# Fitting a nanobody to a YrhA family protein

A phenylalanine on a surface loop, with acidic residues nearby, marks the site on our target, a YrhA family protein from Archangiaceae. The structures and binding effects described here may be plausible, but all are computed and none is measured.

Target sequence: MTIMSSISGADAYKPFLEQIAVSARKYGEGLQSPCEPESVADLQLRAREQLGAELPPGYAEFLSLHNGLDWDGLVIYSCTTVPIVGHEDRFIEGFVESNLGYRDNDRMKRFLVLGDSDMYLYVYEAQAREFSVIDRVSLDRHEVFATFEEMLAAALRTRVE

Starting nanobody: QVQLQESGGGLVQAGGSLRLSCAASGGNFITYIFGWFRQAPGKEREFVAASFSSDGGTYYADSVRGRFTISRDNAKNTVYLEMNSLKPEDTAVYYCAARDLAAGRNRRISDMQFWGQGTQVTVSS

Predicted complex (target, then binder):
């Protein structure tokens, strides 16, 4: 009998983060420290109060591993705006703070933005329960994912290979 | 567009304390990173302290860590720099600066978008 395992949840992106951690050490860098449970709980409260939204599924688990990410042009937002490990003259934007800024544009109010890169935004649409990579200028959809974990893994795959 | 106005500078003896204020007007105060920078005569402007968010991190230059505290009051749209144990080498013009988190992908503290006019701090020996 062959037992098949599937890659799901955080296991979809963890191998890529492990490769990134190895590479980052070569430059005196590291992955961000985990958000404390209190900080994640406070983030959920702030998202409800200030954005009228629940955190996208899977995002809190990512934050419990790493408080944001900045690697090879990909940024995933943090519990709050914080300095980058190893490069404290740089920062990663907090999730609520970033979304308050994006929502000055009414076209962005249907999205929760989880991160960005040079050409793309990484978003969640609660009504559709969909994650998407969209063009940051035109807002055209380039790729759609069922889960945060799949979207993050796809974004990281091109940045470790 | 945010406008920044510093106040609170002056002359103080070494070992003394001083509190600088930076009033911010215009823009959405919550979505900004704020920093204090300083420039001594004949030197380049240097980073002093940054406040990343109301509950977020702060970051200090090594030369001021443990002596200076940056803080903000979101209700008053004001950023503070409390300076303790002042030394003659802290003598400089101190500038408040800000960067909108939604502006572009430049994420370096030194890449501030808006600057105040500065306030003089002089520490006598």
């Amino acid at each position: 009998m062959t037992i098949m395992s599937s890659i799901s949840g955080a296991d979809a992106y963890k191998p890529f983060l492990e490769q990134i951690a190895v590479s980052a050490r070569k430059y005196g860098e590291g992955l961000q420290s985990p958000c404390e449970p209190e900080s994640v709980a406070d983030l959920q409260l702030r998202a409800r109060e200030q954005l009228g939204a629940e955190l996208p599924p899977g995002y809190a688990e990512f934050l419990s591993l790493h408080n944001g990410l900045d690697w090879d042009g990909l940024v995933i937002y943090s519990c709050t705006t914080v300095p980058i490990v190893g490069h404290e003259d740089r920062f990663i934007e907090g999730f609520v703070e970033s979304n308050l800024g994006y929502r000055d544009n009414d076209r962005m109010k249907r999205f929760l933005v989880l991160g960005d890169s040079d050409m793309y935004l990484y978003v969640y649409e609660a009504q559709a329960r969909e994650f998407s990579v969209i063009d940051r200028v035109s807002l055209d959809r380039h790729e759609v994912f069922a889960t945060f974990e799949e979207m993050l893994a796809a974004a990281l795959r091109t940045r470790v290979e | 567009q945010v406008q920044l106005q510093e106040s609170g500078g002056g002359l103080v003896q070494a070992g003394g304390s001083l509190r600088l204020s930076c009033a911010a007007s215009g823009g959405n105060f919550i979505t900004y990173i704020f920093g204090w920078f300083r420039q001594a005569p004949g030197k380049e402007r240097e980073f002093v302290a940054a406040s990343f968010s109301s509950d977020g991190g702060t970051y200090y230059a090594d030369s001021v860590r443990g002596r200076f505290t940056i803080s903000r009051d979101n209700a008053k749209n004001t950023v503070y720099l409390e300076m303790n144990s002042l030394k003659p080498e802290d003598t400089a013009v101190y500038y408040c600066a800000a960067r909108d988190l939604a502006a572009g992908r430049n994420r370096r503290i030194s890449d501030m978008q808006f600057w105040g006019q500065g306030t003089q701090v002089t520490v006598s020996s």

Numbering runs sequentially along each chain, making that phenylalanine Phe91. All three of the nanobody's binding loops, CDR1 to CDR3, reach it. Every substitution is in the nanobody, and each variant is compared with the baseline, the best design so far.

## Arg107Trp

Arg107 in CDR3 lies against the target's Val75 and Phe91, pairs backbones with Phe91, and forms salt bridges with Glu93 and Asp116. Where should a tryptophan variant rank?

Far below the baseline, by prediction, and with no reliable placement on the target. Tryptophan is bulky and neutral, so it probably cannot satisfy those acids.

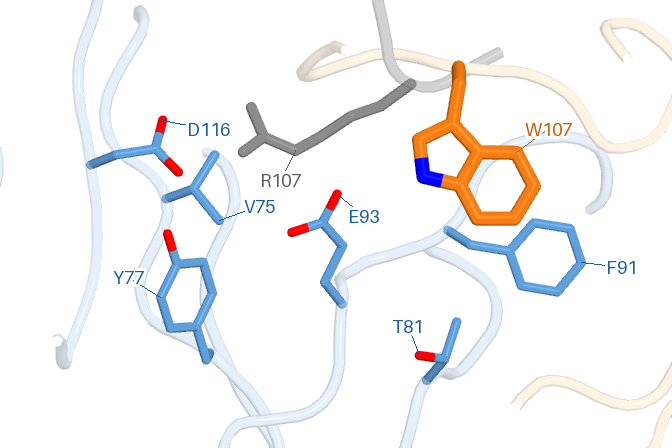
Arg107Trp, with the old side chain gray, the new one orange, and target residues including Phe91, Glu93 and Asp116 blue. Each close-up shows one of several predicted models, with close polar atoms joined by dashes; some don't hold up in repeat predictions, and the text doesn't count them.

## Ile30Ser, Phe52Tyr, Asn106Arg and Gln113Asp

Ile30 in CDR1 rests on target Leu100, and Phe52 in CDR2 on Thr81, Pro83 and Phe91. In CDR3, Asn106 grazes Phe91 and Gln113 has no lasting partner. Are these four substitutions a good idea?

A bad one: predicted binding drops, and the bound position becomes uncertain. Added polarity at greasy contacts may be responsible, though no substitution is isolated.

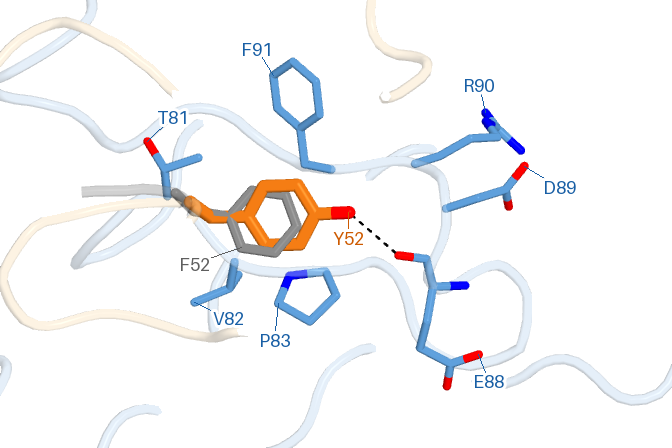
Phe52Tyr beside target Thr81, Pro83 and Phe91.

## Thr31Ile and Ile109Val

Thr31 in CDR1 touches target Leu100, while Ile109 in CDR3 lies against Asp89 and pairs backbones with it. What effect do isoleucine and valine have?

A favourable one: modelled binding improves, and both join the baseline. Ile31 reaches target Gly101 as well as Leu100, Val109 keeps the backbone bond, and the nanobody's Tyr59 now meets Asp89. Better nonpolar coverage of the helix may help, but either substitution could be responsible.

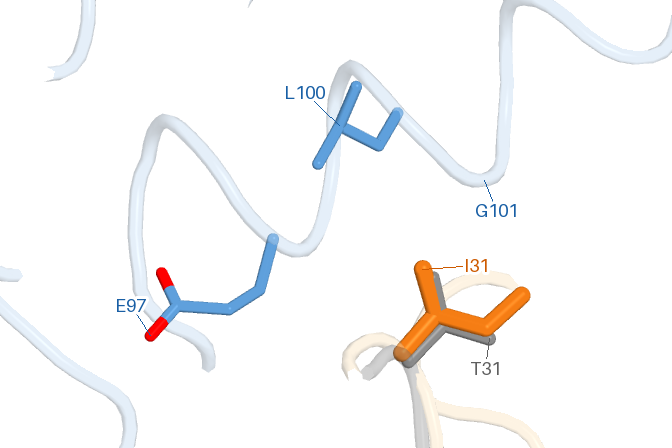
Thr31Ile beside target Glu97, Leu100 and Gly101.

## Ser53Asn and Asp100Lys

Ser53 in CDR2 hydrogen-bonds to the backbone of target Thr81, and Asp100 in CDR3 has no consistent contact. Do asparagine and lysine make a worse binder?

No, it is predicted to bind better, and both are kept. Asn53 preserves the hydrogen bond, while Lys100 touches target Gly101 and forms a salt bridge with Asp104. The nanobody's Ala102 also settles against target Ser98 and Tyr102. Reversing a charge near an acid is a plausible explanation, although the pair is only tested together.

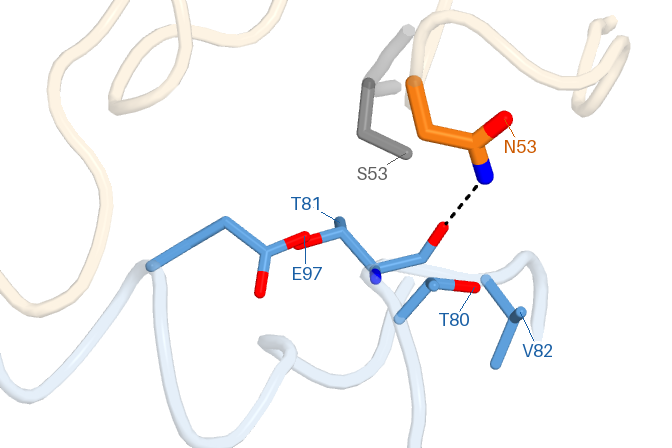
Ser53Asn beside target Thr80, Thr81, Val82 and Glu97.

## Gly104His

Gly104 in CDR3 only brushes target Glu93. Does a histidine variant deserve priority?

Not particularly: predicted binding is about the same, so glycine stays. Histidine also just brushes Glu93, and the nanobody's Arg105 loses its packing against Asp118. The added ring seems to find little to hold.

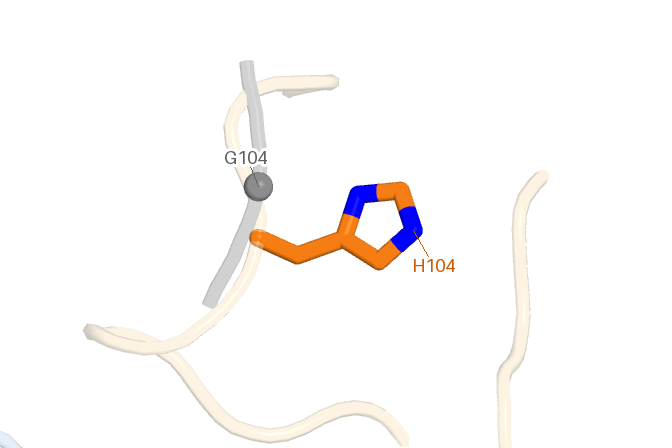
Gly104His, with no target residue close enough to draw.

## Val109Ile and Ser110Leu

Val109 pairs backbones with target Asp89, while its neighbour Ser110 has no regular partner. Is a variant with isoleucine and leucine predicted to bind more strongly?

No, it appears to bind more weakly and is set aside. The contacts are unchanged and do not explain the loss.

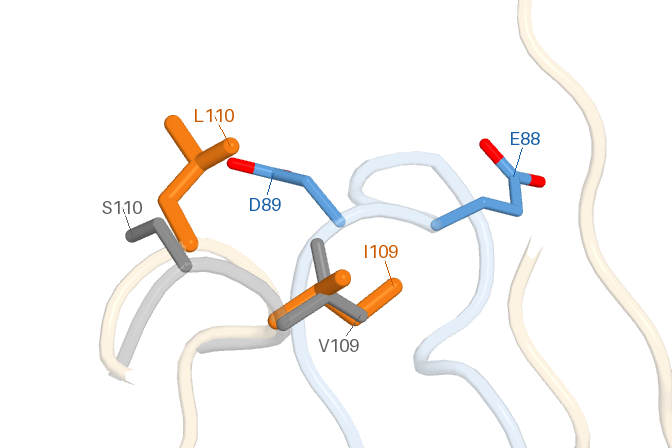
Val109Ile and Ser110Leu with target Glu88 and Asp89.

## Phe52Glu and Arg108Tyr

Phe52 covers target Thr81, Pro83 and Phe91. Arg108 in CDR3 forms a salt bridge with Asp89 and lies against the like-charged Arg90. How should glutamate and tyrosine rank here?

Far below the baseline in predicted binding, with no dependable bound arrangement. An acid on a largely nonpolar patch is probably costly, and losing the attraction to Asp89 may add to that.

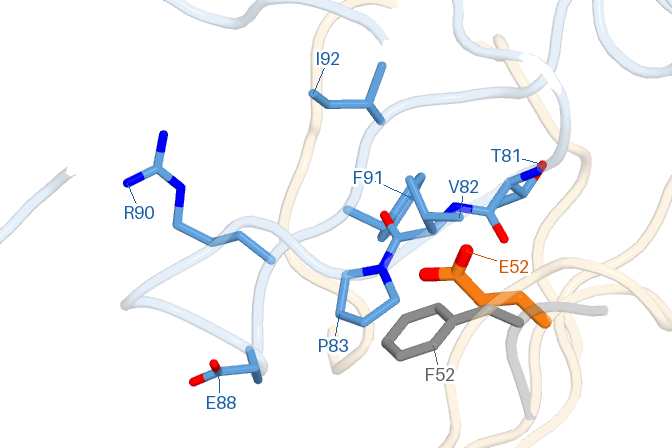
Phe52Glu, laid onto the earlier design's pose, beside target Thr81, Pro83 and Phe91.

## Arg107Asp

Arg107 bridges to the target's Glu93 and Asp116 while leaning on Val75 and Phe91. Is aspartate a good or a bad idea?

A bad idea, as computed binding falls steeply. Asp107 keeps the backbone bond to Phe91 and finds a salt bridge with target Arg90, but it gives up the original bridges and sits near the acidic Asp70. Together with the tryptophan result, this suggests the position needs a long, positive side chain.

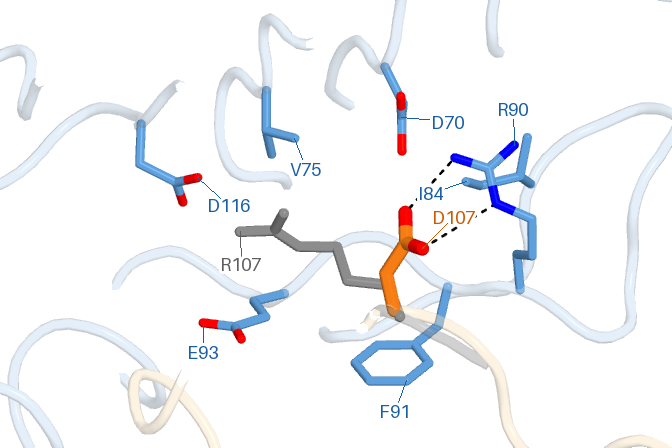
Arg107Asp among target Asp70, Arg90, Phe91, Glu93 and Asp116.

## Ile31Arg

Ile31 rests on Leu100 of the target helix. How would you characterise the effect of arginine?

Unfavourable: predicted binding suffers, so isoleucine stays. Arg31 still touches Leu100 and adds a salt bridge with Asp104, but the nanobody's Ile30 leaves Leu100 and its Lys100 leaves Gly101. The new bridge apparently does not repay the lost packing.

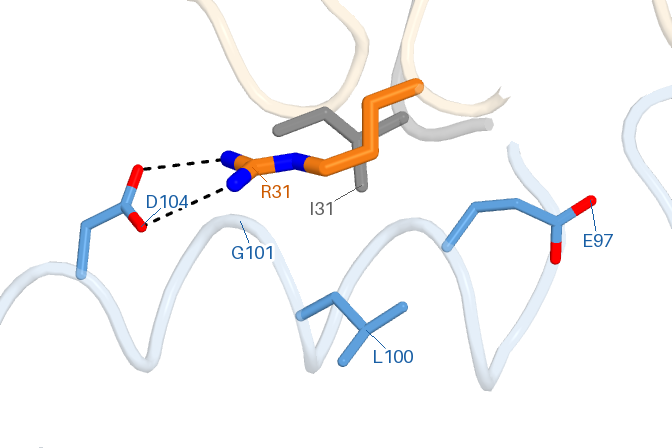
Ile31Arg beside target Leu100, Gly101 and Asp104.

## Ala102Gly

Ala102 in CDR3 sits against the target's Ser98 and Tyr102. Is the binder worse with glycine, which lacks the methyl group?

No, it is predicted to bind better, and Gly102 enters the baseline. That packing disappears, but the backbone now hydrogen-bonds to target Glu93. Elsewhere in the nanobody, Arg105 gains packing on Arg136, while Ile33 leaves Thr81 and Arg107 leaves Val75. Glycine's small size and flexibility may let the loop sit more comfortably.

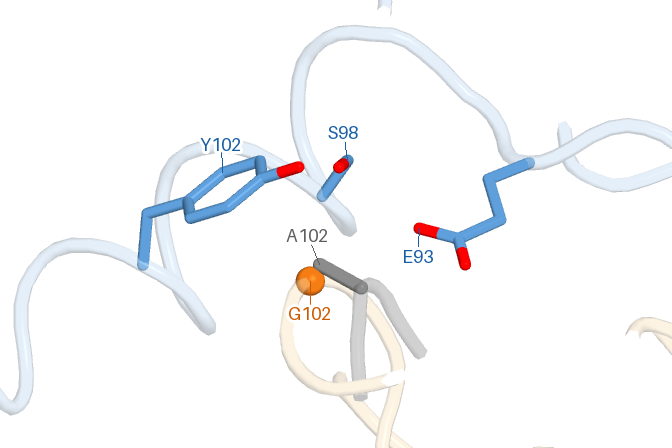
Ala102Gly beside target Glu93, Ser98 and Tyr102.

## Asn106Arg

Asn106 makes no sustained contact in this baseline. Should an arginine variant be made first?

There is no particular reason, since expected binding is essentially unchanged. Arginine finds no partner either, which probably explains the result, and the baseline stands.

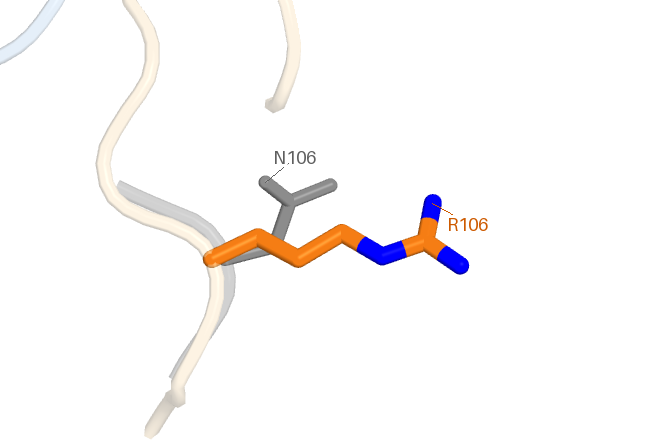
Asn106Arg, with no target residue near enough to show.

## Phe52Trp, Arg107Gln, Arg108Tyr and Val109Tyr

Phe52 covers the patch around target Pro83. Arg107, Arg108 and Val109 follow the target loop from Asp89 to Phe91, with the arginines supplying salt bridges. Is this variant predicted to bind more strongly?

No, it appears far weaker. Trp52 and Tyr109 retain their predecessors' contacts, but Gln107 only skims the loop and Tyr108 touches it without a salt bridge. Lost charge pairing is the likeliest cause, though the substitutions cannot be separated.

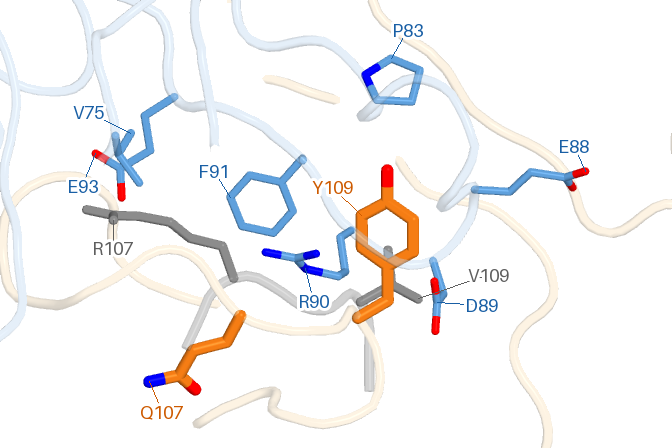
Arg107Gln and Val109Tyr along target Asp89, Arg90, Phe91 and Glu93.

## Ala103Thr and Asn106Arg

Neither Ala103 nor Asn106 in CDR3 holds on to the target. Where do threonine and arginine place the variant?

About level with the baseline in predicted binding, so it is not adopted. Thr103 grazes target Tyr102 and Arg136, and Arg106 stays free. The nanobody's Ile31 and Arg105 lose some packing, perhaps offset by less repulsion between Arg105 and target Arg136.

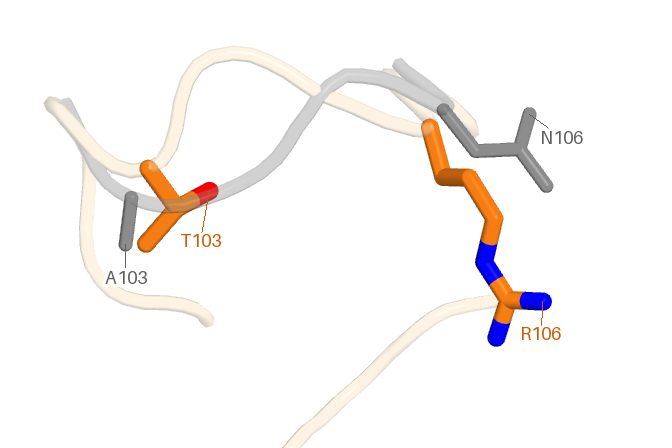
Ala103Thr and Asn106Arg, with no target residue within drawing range.

## Gly102Gln and Arg108Phe

Gly102 bonds through its backbone to target Glu93, and Arg108 pairs with Asp89. Are glutamine and phenylalanine a good idea?

No, modelled binding drops sharply. Gln102 hydrogen-bonds to target Tyr77, Glu93, Ser98 and Tyr102, while Phe108 keeps only its contact with Arg90. Burying a polar side chain may cost more than its new bonds return, or the missing salt bridge may dominate.

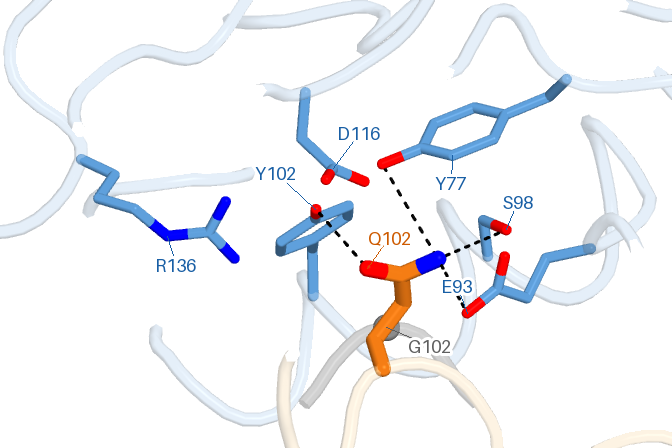
Gly102Gln among target Tyr77, Glu93, Ser98 and Tyr102.

## Ile33Val and Leu101Ile

Ile33 in CDR1 touches target Phe91, and Leu101 in CDR3 nestles among Thr81, Phe91, Glu93 and Glu97. What do these conservative substitutions do?

They are unfavourable: predicted binding suffers, and the baseline holds. Val33 still reaches Phe91, whereas Ile101 trades it for Ser98. Branching closer to the backbone may spoil the fit at position 101, despite a new salt bridge from the nanobody's Arg99 to Glu93, but neither substitution is tested alone.

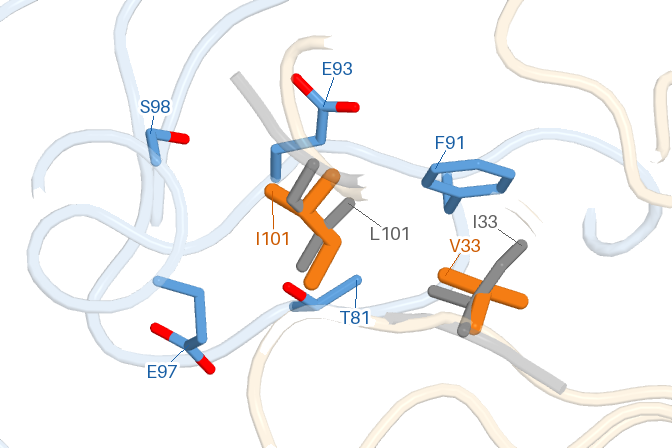
Leu101Ile and Ile33Val beside target Thr81, Phe91, Glu97 and Ser98.

## Phe52Lys, Tyr59Met, Leu101Asn and Val109Leu

Phe52 and Leu101 both press on target Thr81 and Phe91. Tyr59 in CDR2 meets Glu88 and Asp89, and Val109 also lies on Asp89. Should this variant take priority?

No, predicted binding falls a long way, and no convincing complex emerges. Putting charged and polar groups around Phe91 probably undermines the hydrophobic centre, though the other substitutions may contribute.

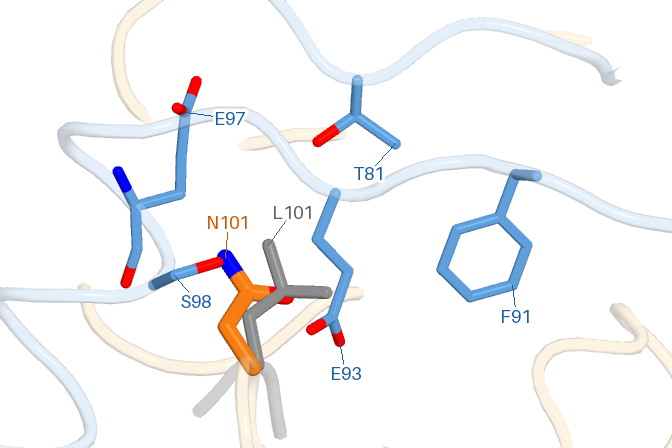
Leu101Asn beside target Thr81, Phe91, Glu93 and Glu97.

## Ile33Val, Arg99Ile, Ala103Thr and Asn106Arg

Ile33 and CDR3's Arg99 both touch target Phe91, while Ala103 and Asn106 lack steady partners. Is this combination predicted to bind more strongly?

Yes, it appears to, and it becomes the baseline. Val33 and Ile99 sit against Phe91, which Arg106 just brushes. The backbones of nanobody Thr103 and Gly104 hydrogen-bond to target Arg136, and Gly104 also bonds to Tyr102. Packing on target Val75 returns, while that on Gly101 and Asp118 is lost.

The other three substitutions have appeared before without a gain, which points towards Ile99, perhaps as a better nonpolar neighbour for Phe91. It is never isolated, however, so the benefit may need the combination.

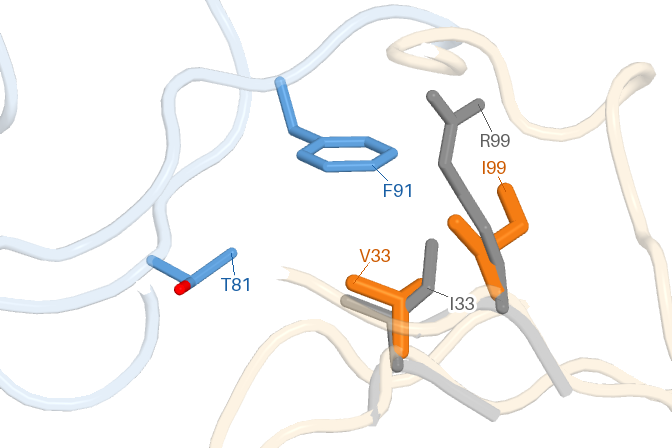
Ile33Val and Arg99Ile beside target Thr81 and Phe91.

## What this target wants from a binder

That last variant is the best overall, and is predicted to bind far better than the start, with a confidently modelled interface. It carries Thr31Ile, Ile33Val, Ser53Asn, Arg99Ile, Asp100Lys, Ala102Gly, Ala103Thr, Asn106Arg and Ile109Val.

Final nanobody: QVQLQESGGGLVQAGGSLRLSCAASGGNFIIYVFGWFRQAPGKEREFVAASFNSDGGTYYADSVRGRFTISRDNAKNTVYLEMNSLKPEDTAVYYCAAIKLGTGRRRRVSDMQFWGQGTQVTVSS

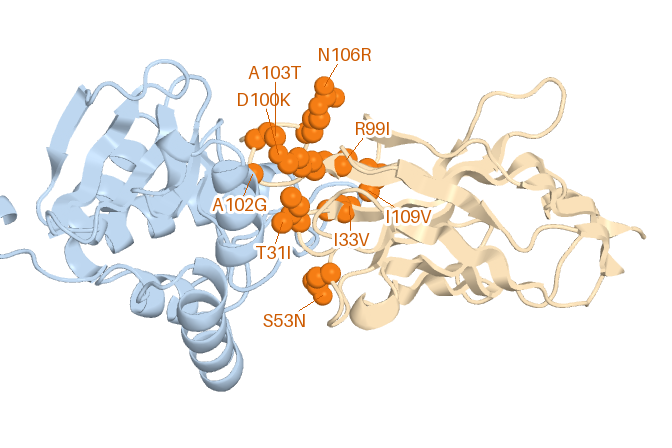
The final complex, with the target pale blue, the nanobody pale orange and side chains that differ from the start as orange spheres.

The predictions favour a nonpolar collar around target Phe91, supplied by the nanobody's Val33, Phe52, Ile99 and Leu101. Beside it they favour the long, positive Arg107, reaching target Glu93 and Asp116, with the backbones of positions 107 and 109 paired to the target loop. Along the helix, the preferred design puts isoleucines 30 and 31 on target Leu100 and Lys100 opposite Asp104. Glycine suits nanobody position 102, in a stretch that binds through its backbone.

They disfavour replacing Arg107, and variants that bring polar side chains to positions 52 or 101, or aromatic ones to 108, also fare poorly, though always alongside other substitutions. Avoid trading established packing for an extra salt bridge, and expect little from larger side chains that scarcely reach the target.